# Nanobody design against an ASCH domain-containing protein

An aspartate, set just before a leucine and a proline in a surface loop, marked the binding site on this target, an ASCH domain-containing protein from Rothia nasimurium. A neighbouring helix and several strand residues completed the site. All structures and binding effects described here were computed, and none was measured.

Target sequence: MKALLNGQKTATSSLYRHYVESGEDLPGVGQTELVIDSAGQPVCLLETTRVELVEAHDVTDEFVRAEGEGFDSWDEWWRAHRDFWSQGDEGMPVTPKDLVVCQWVKLVAP

Starting nanobody: DVQLVESGGGVVQPGGSLRLSCVASGYTSTFLLAGWYRQAPGKEREKVAHITDRGETGYADSAKGRFTISRDESKNTVYLQMNSLRPEDTAAYYCRAYYLSTARYYWGQGTLVTVSS

The two are predicted to dock like this:
Amino acid sequence: MKALLNGQKTATSSLYRHYVESGEDLPGVGQTELVIDSAGQPVCLLETTRVELVEAHDVTDEFVRAEGEGFDSWDEWWRAHRDFWSQGDEGMPVTPKDLVVCQWVKLVAP
Amino acid sequence: DVQLVESGGGVVQPGGSLRLSCVASGYTSTFLLAGWYRQAPGKEREKVAHITDRGETGYADSAKGRFTISRDESKNTVYLQMNSLRPEDTAAYYCRAYYLSTARYYWGQGTLVTVSS
């Protein structure tokens, strides 16, 4: 949340297969998203500027830093994201060959 | 830009079959994800089936076992084979595709399927 507002976080990532399984729309360049906090209050508006699809092992340190979550290396990023993505996915292990949607964003003034 | 054009709709008796086609035109790469959606009068639009650029497929419960989504090797054409058609399959059918090159979804204009005696 704060990392978005102070510009530390300029990217986010998600598993491609979750879009396919859920039927949620993939992010689109030029699309805006309203970020809300846990109380349901609007925080900011983000615009998607770039979308890439890469295998998790191909995620770069540059992207990891752009996510602004305090990870300095792929190994740290991978461990946290693998664990996070695995919580709701009992039948499908998350591996470095899984496709990751890498989404670059910019803050649109609140 | 990408334009999707559906064809193959029509009027058919219950138990009949139809094959829908969706042809992509315009200067673009192949789709990442494509699907068929339908909207019956007075109802919300619903997904019927999807297919990925790797050939992985998925179906809504209402379509499983009766409908088959497929693509040609060029990935420029997506099909929906509809068998054992029922009156409740009556709807406008829409093709939808996402292209990574533009990072956008595109919709076709739809083709009407009517299943009635």

Residues are numbered sequentially along each chain, without an antibody numbering scheme. Each round made one replacement in the nanobody and compared the variant with the parent, the best design up to that point.

## 1. Y105R

Y105, in CDR3, lay against target D25 and L26 and hydrogen-bonded to the L26 backbone. With arginine there, computed binding went down sharply, and no reliable pose emerged. A positive charge near D25 was apparently no substitute for the aromatic ring.

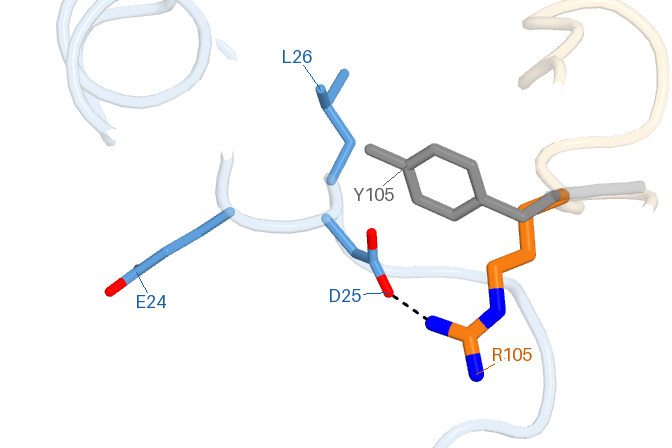
Y105R beside target E24, D25 and L26, with the old side chain gray, the new one orange and target residues blue. Only one of the repeated predictions is pictured each time, with dashes for its possible hydrogen bonds; some don't hold up in repeat predictions, and the text doesn't count them.

## 2. R96Y

R96 of CDR3 formed a salt bridge with target D25. Tyrosine sent computed binding far down and left the binder's placement uncertain. A neutral ring cannot pair charges with aspartate, which probably explained the loss.

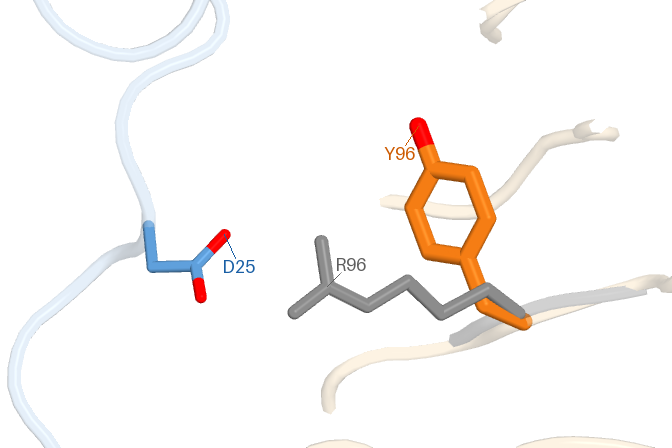
R96Y laid onto the parent's pose, with target D25.

## 3. Y98F

The CDR3 residue Y98 rested on target L26 and hydrogen-bonded to the backbone of P27. Computed binding went down with phenylalanine. The ring still packed against L26, and now P27, but the hydrogen bond was gone, suggesting that the hydroxyl contributed.

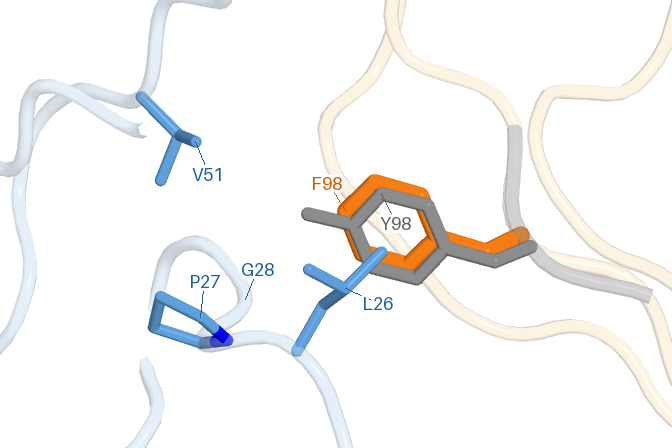
Y98F with target L26, P27, G28 and V51.

## 4. L32N

In CDR1, L32 sat against target Y16 and L53. Asparagine brought a steep fall in computed binding, with no dependable pose. Its polar amide, though close to leucine in size, probably suited these hydrophobic neighbours poorly.

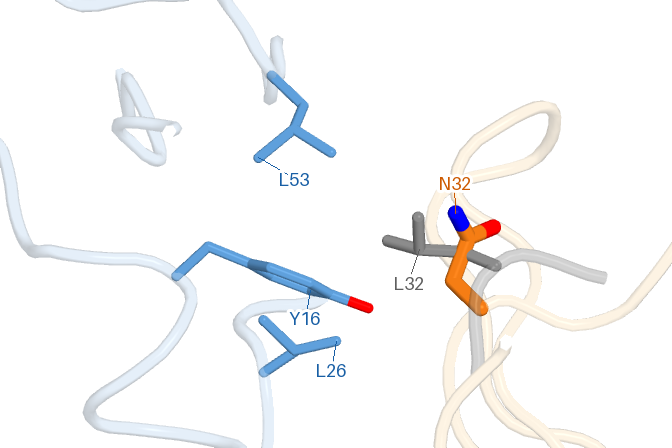
L32N with target Y16, L26 and L53.

## 5. Y98G

Glycine removed the side chain with which Y98 reached target L26 and the P27 backbone. Computed binding dropped heavily, and the complex could not be modelled with confidence. The larger loss than with phenylalanine implied that the ring mattered as well as the hydroxyl.

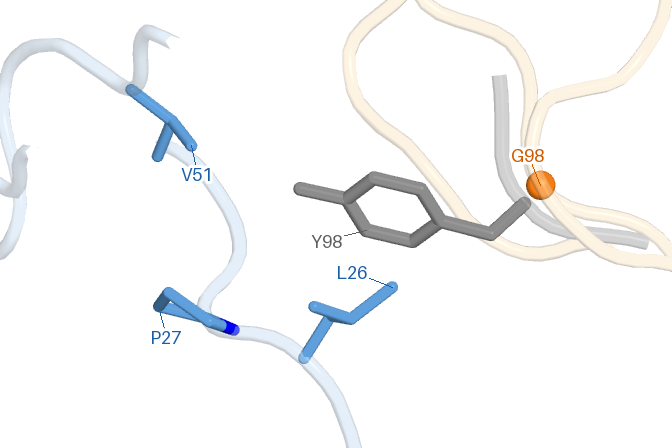
Y98G laid onto the parent's pose, with target L26, P27 and V51.

## 6. Y105D

Aspartate took the place of the tyrosine that contacted target D25 and L26. A large decline in computed binding followed, without a trustworthy pose. Repulsion from D25 may have contributed, but since arginine fared badly too, the missing ring was the simpler explanation.

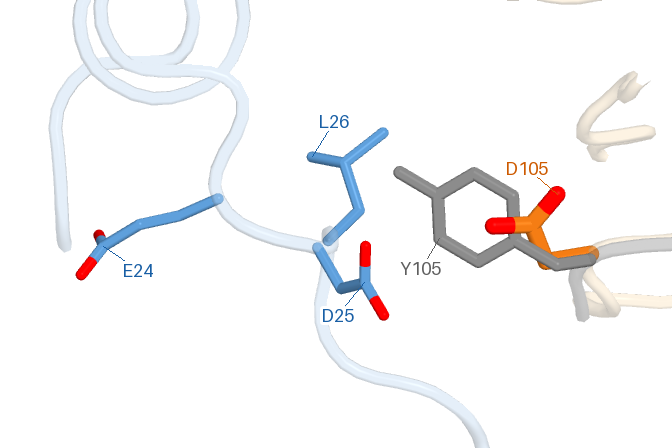
Y105D laid onto the parent's pose, with target E24, D25 and L26.

## 7. L32F

This replacement put an aromatic ring where leucine met target Y16 and L53. Computed binding went down, though less than with asparagine, and the pose was again doubtful. Hydrophobicity alone seemed insufficient, perhaps because the space favored leucine's smaller, branched shape.

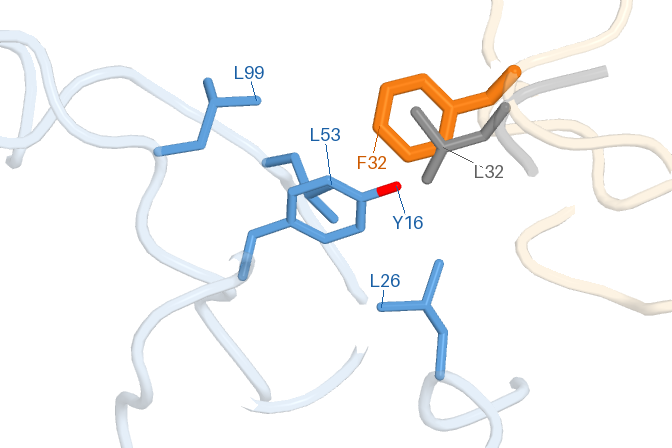
L32F with target Y16, L26, L53 and L99.

## 8. L32D

The same leucine, packed on target Y16 and L53, was changed to aspartate. Computed binding fell far below the parent's, and no convincing pose was found. Burying a carboxylate against nonpolar side chains would likely be costly.

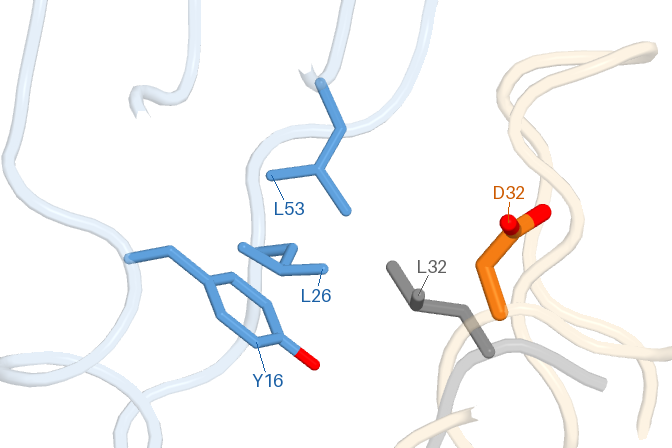
L32D with target Y16, L26 and L53.

## 9. L100Y

L100 in CDR3 leaned on the target's strand residue L53. Tyrosine lowered computed binding greatly and left the docking unresolved. The longer, rigid side chain may not have fitted, although a single replacement could not separate size from polarity.

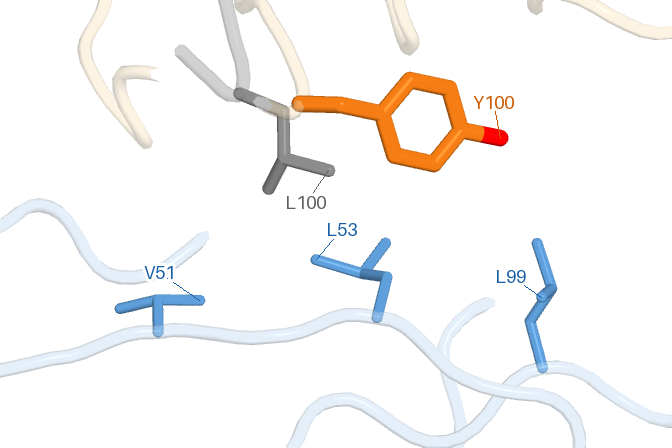
L100Y with target V51, L53 and L99.

## 10. L33I

L33 of CDR1 only grazed target Y16 and L26. With isoleucine, computed binding went up, and this variant became the parent. I33 also brushed target V20, while binder H50 lost its packing on that valine. These marginal contacts did not explain the gain.

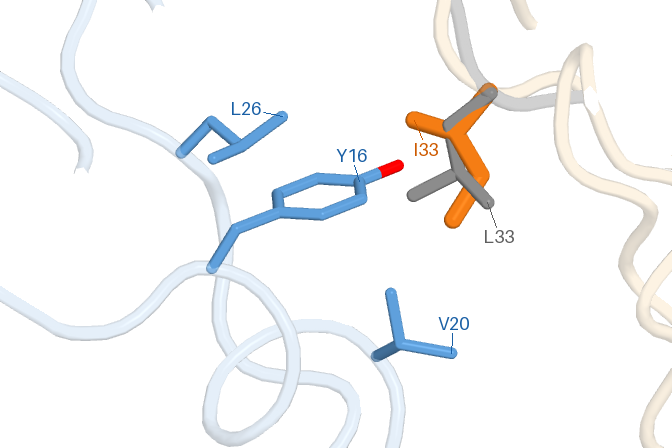
L33I with target Y16, V20 and L26.

## 11. Y105M

In the new parent, Y105 lay on target D25 and hydrogen-bonded to the L26 backbone. Methionine took computed binding sharply down and gave no credible pose. A flexible hydrophobic chain apparently could not stand in for a flat ring bearing a hydrogen-bond donor.

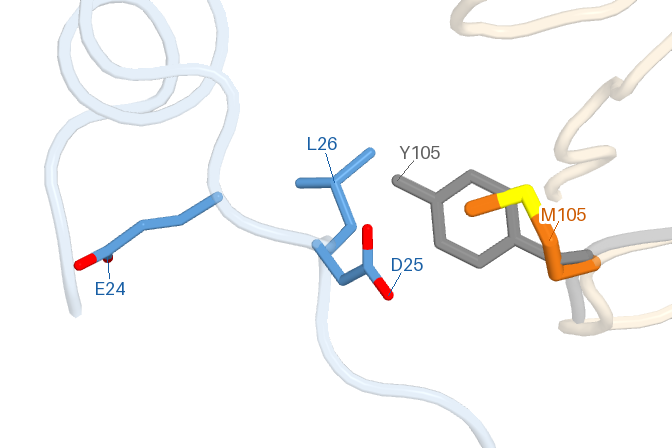
Y105M laid onto the parent's pose, with target E24, D25 and L26.

## 12. R104Q

R104, in CDR3, made only glancing contact with target V29. Glutamine raised computed binding and was carried forward alongside I33. Q104 hydrogen-bonded to the V29 backbone, plausibly reinforcing the backbone pairing between binder A103 and the same valine.

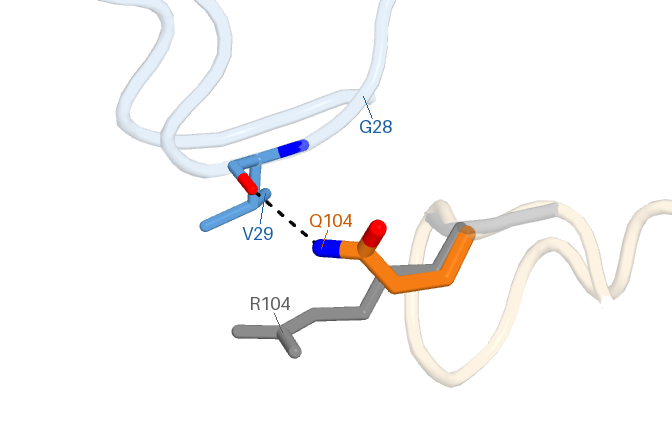
R104Q with target G28 and V29.

## 13. Y98R

Arginine was tried in place of the tyrosine that packed on target L26 and bonded to the P27 backbone. Computed binding went down by a wide margin, and the pose was unreliable. Arginine can donate hydrogen bonds, but its charged tip was probably a poor partner for leucine.

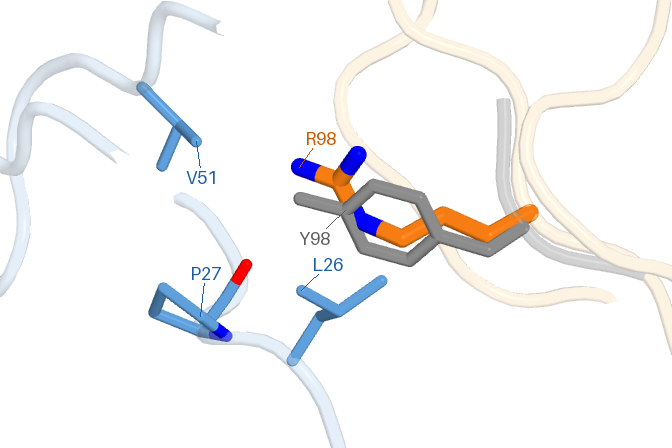
Y98R laid onto the parent's pose, with target L26, P27 and V51.

## 14. L32P

Proline replaced the leucine that contacted target Y16 and L53. The drop in computed binding was large. P32 made no consistent contact, and at target V29 both the A103 packing and the Q104 hydrogen bond disappeared. Binder D53 gained a hydrogen bond to Y16, Y98 packed on P27, and Y105 on G28. The binder seemed to have shifted without the leucine to seat it, and proline may also have distorted CDR1.

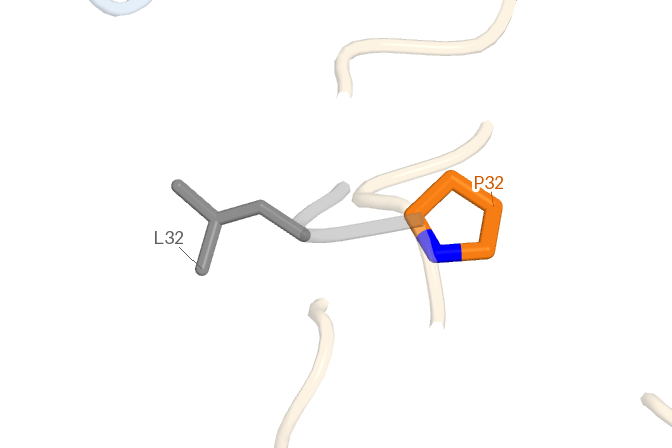
L32P, with the parent laid onto the new pose and no target residue near enough to draw.

## 15. Y105W

Tryptophan was placed where Y105 packed on target D25 and L26 and bonded to the L26 backbone. Computed binding went down, less severely than with the other replacements here. W105 kept all these contacts, consistent with a preference for an aromatic hydrogen-bond donor. The contacts did not show why tyrosine was favored, though bulk may have mattered.

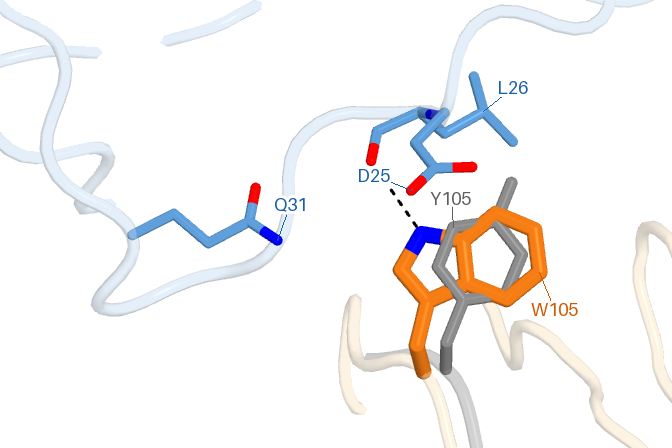
Y105W with target D25, L26 and Q31.

## 16. R54I

R54 in CDR2 lightly touched target E55 and L99. Isoleucine left computed binding essentially level, so the parent was retained. I54 had no persistent target contact, suggesting that the arginine had contributed little.

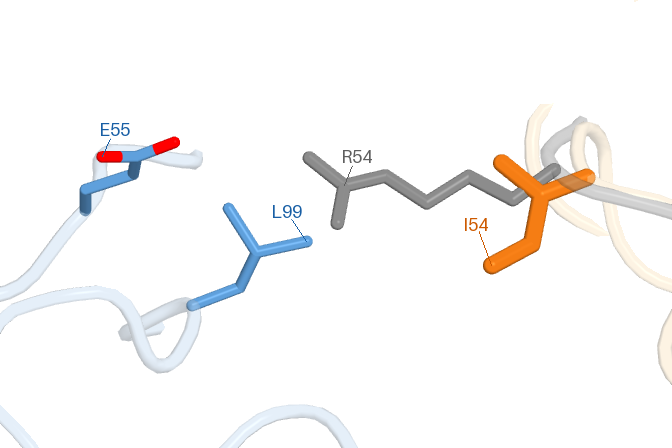
R54I with target E55 and L99.

## 17. G58K

G58 of CDR2 had no regular contact with the target. Computed binding went up with lysine, which joined I33 and Q104 in the parent. K58 packed on target E21 and S22 and hydrogen-bonded to the E21 backbone. Framework K47 and CDR2 H50 also gained hydrogen bonds, to the backbones of target G23 and V20 respectively. The lysine probably helped by engaging the end of the helix, where free carbonyls welcome donors.

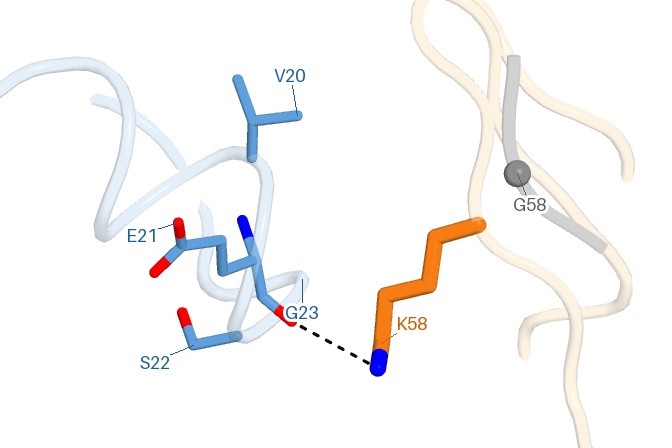
G58K with target V20, E21, S22 and G23.

## 18. H50F

H50 now packed on target V20 and hydrogen-bonded to its backbone. Computed binding hardly moved with phenylalanine, and histidine was kept. F50 lost the hydrogen bond but packed on V20 and G23. Binder I33 gained packing on L26 and E56 on V20, while K58 lost it on S22. The gains and losses may have cancelled.

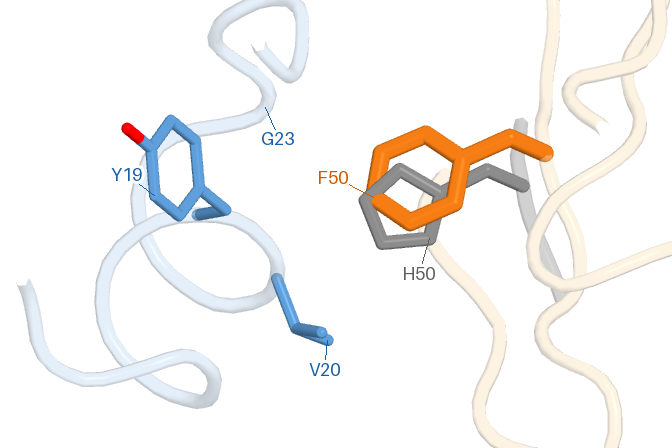
H50F with target Y19, V20 and G23.

## The final design and what the target favored

The best design was L33I/G58K/R104Q. Its computed binding was far above that of the starting nanobody, although its interface was predicted with only moderate confidence.

Final sequence: DVQLVESGGGVVQPGGSLRLSCVASGYTSTFLIAGWYRQAPGKEREKVAHITDRGETKYADSAKGRFTISRDESKNTVYLQMNSLRPEDTAAYYCRAYYLSTAQYYWGQGTLVTVSS

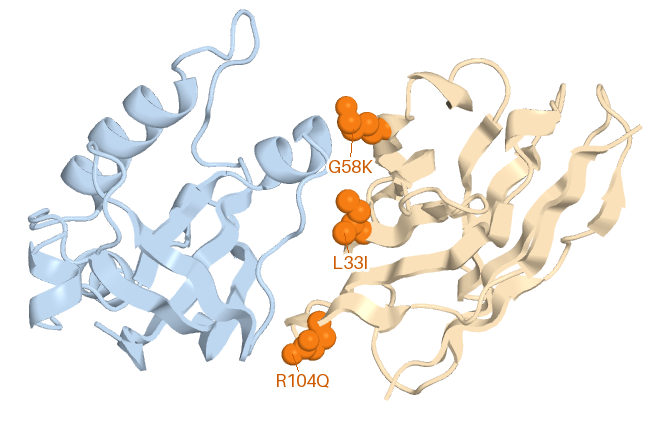
The final complex, with the target pale blue, the binder pale orange and the side chains changed from the start as orange spheres.

The predictions favored a CDR3 fitted closely to the target loop: arginine at 96 to pair with D25, and tyrosines at 98 and 105 to pack around L26 and hydrogen-bond to the loop backbone. On the adjoining hydrophobic patch, they favored leucine at 32 against target Y16 and L53, and at 100 against L53.

Around this core, the predictions preferred isoleucine at 33 and polar side chains where target backbone was within reach: glutamine at 104 near V29, and lysine at 58 near E21. Positions 50 and 54 each tolerated the replacement tried.

The changes to avoid, according to the predictions, were removing the charge at 96, placing non-aromatic residues at 98 or 105, putting polar residues or proline at 32, and exchanging either interface leucine for an aromatic ring. Even phenylalanine at 98 and tryptophan at 105 lowered computed binding.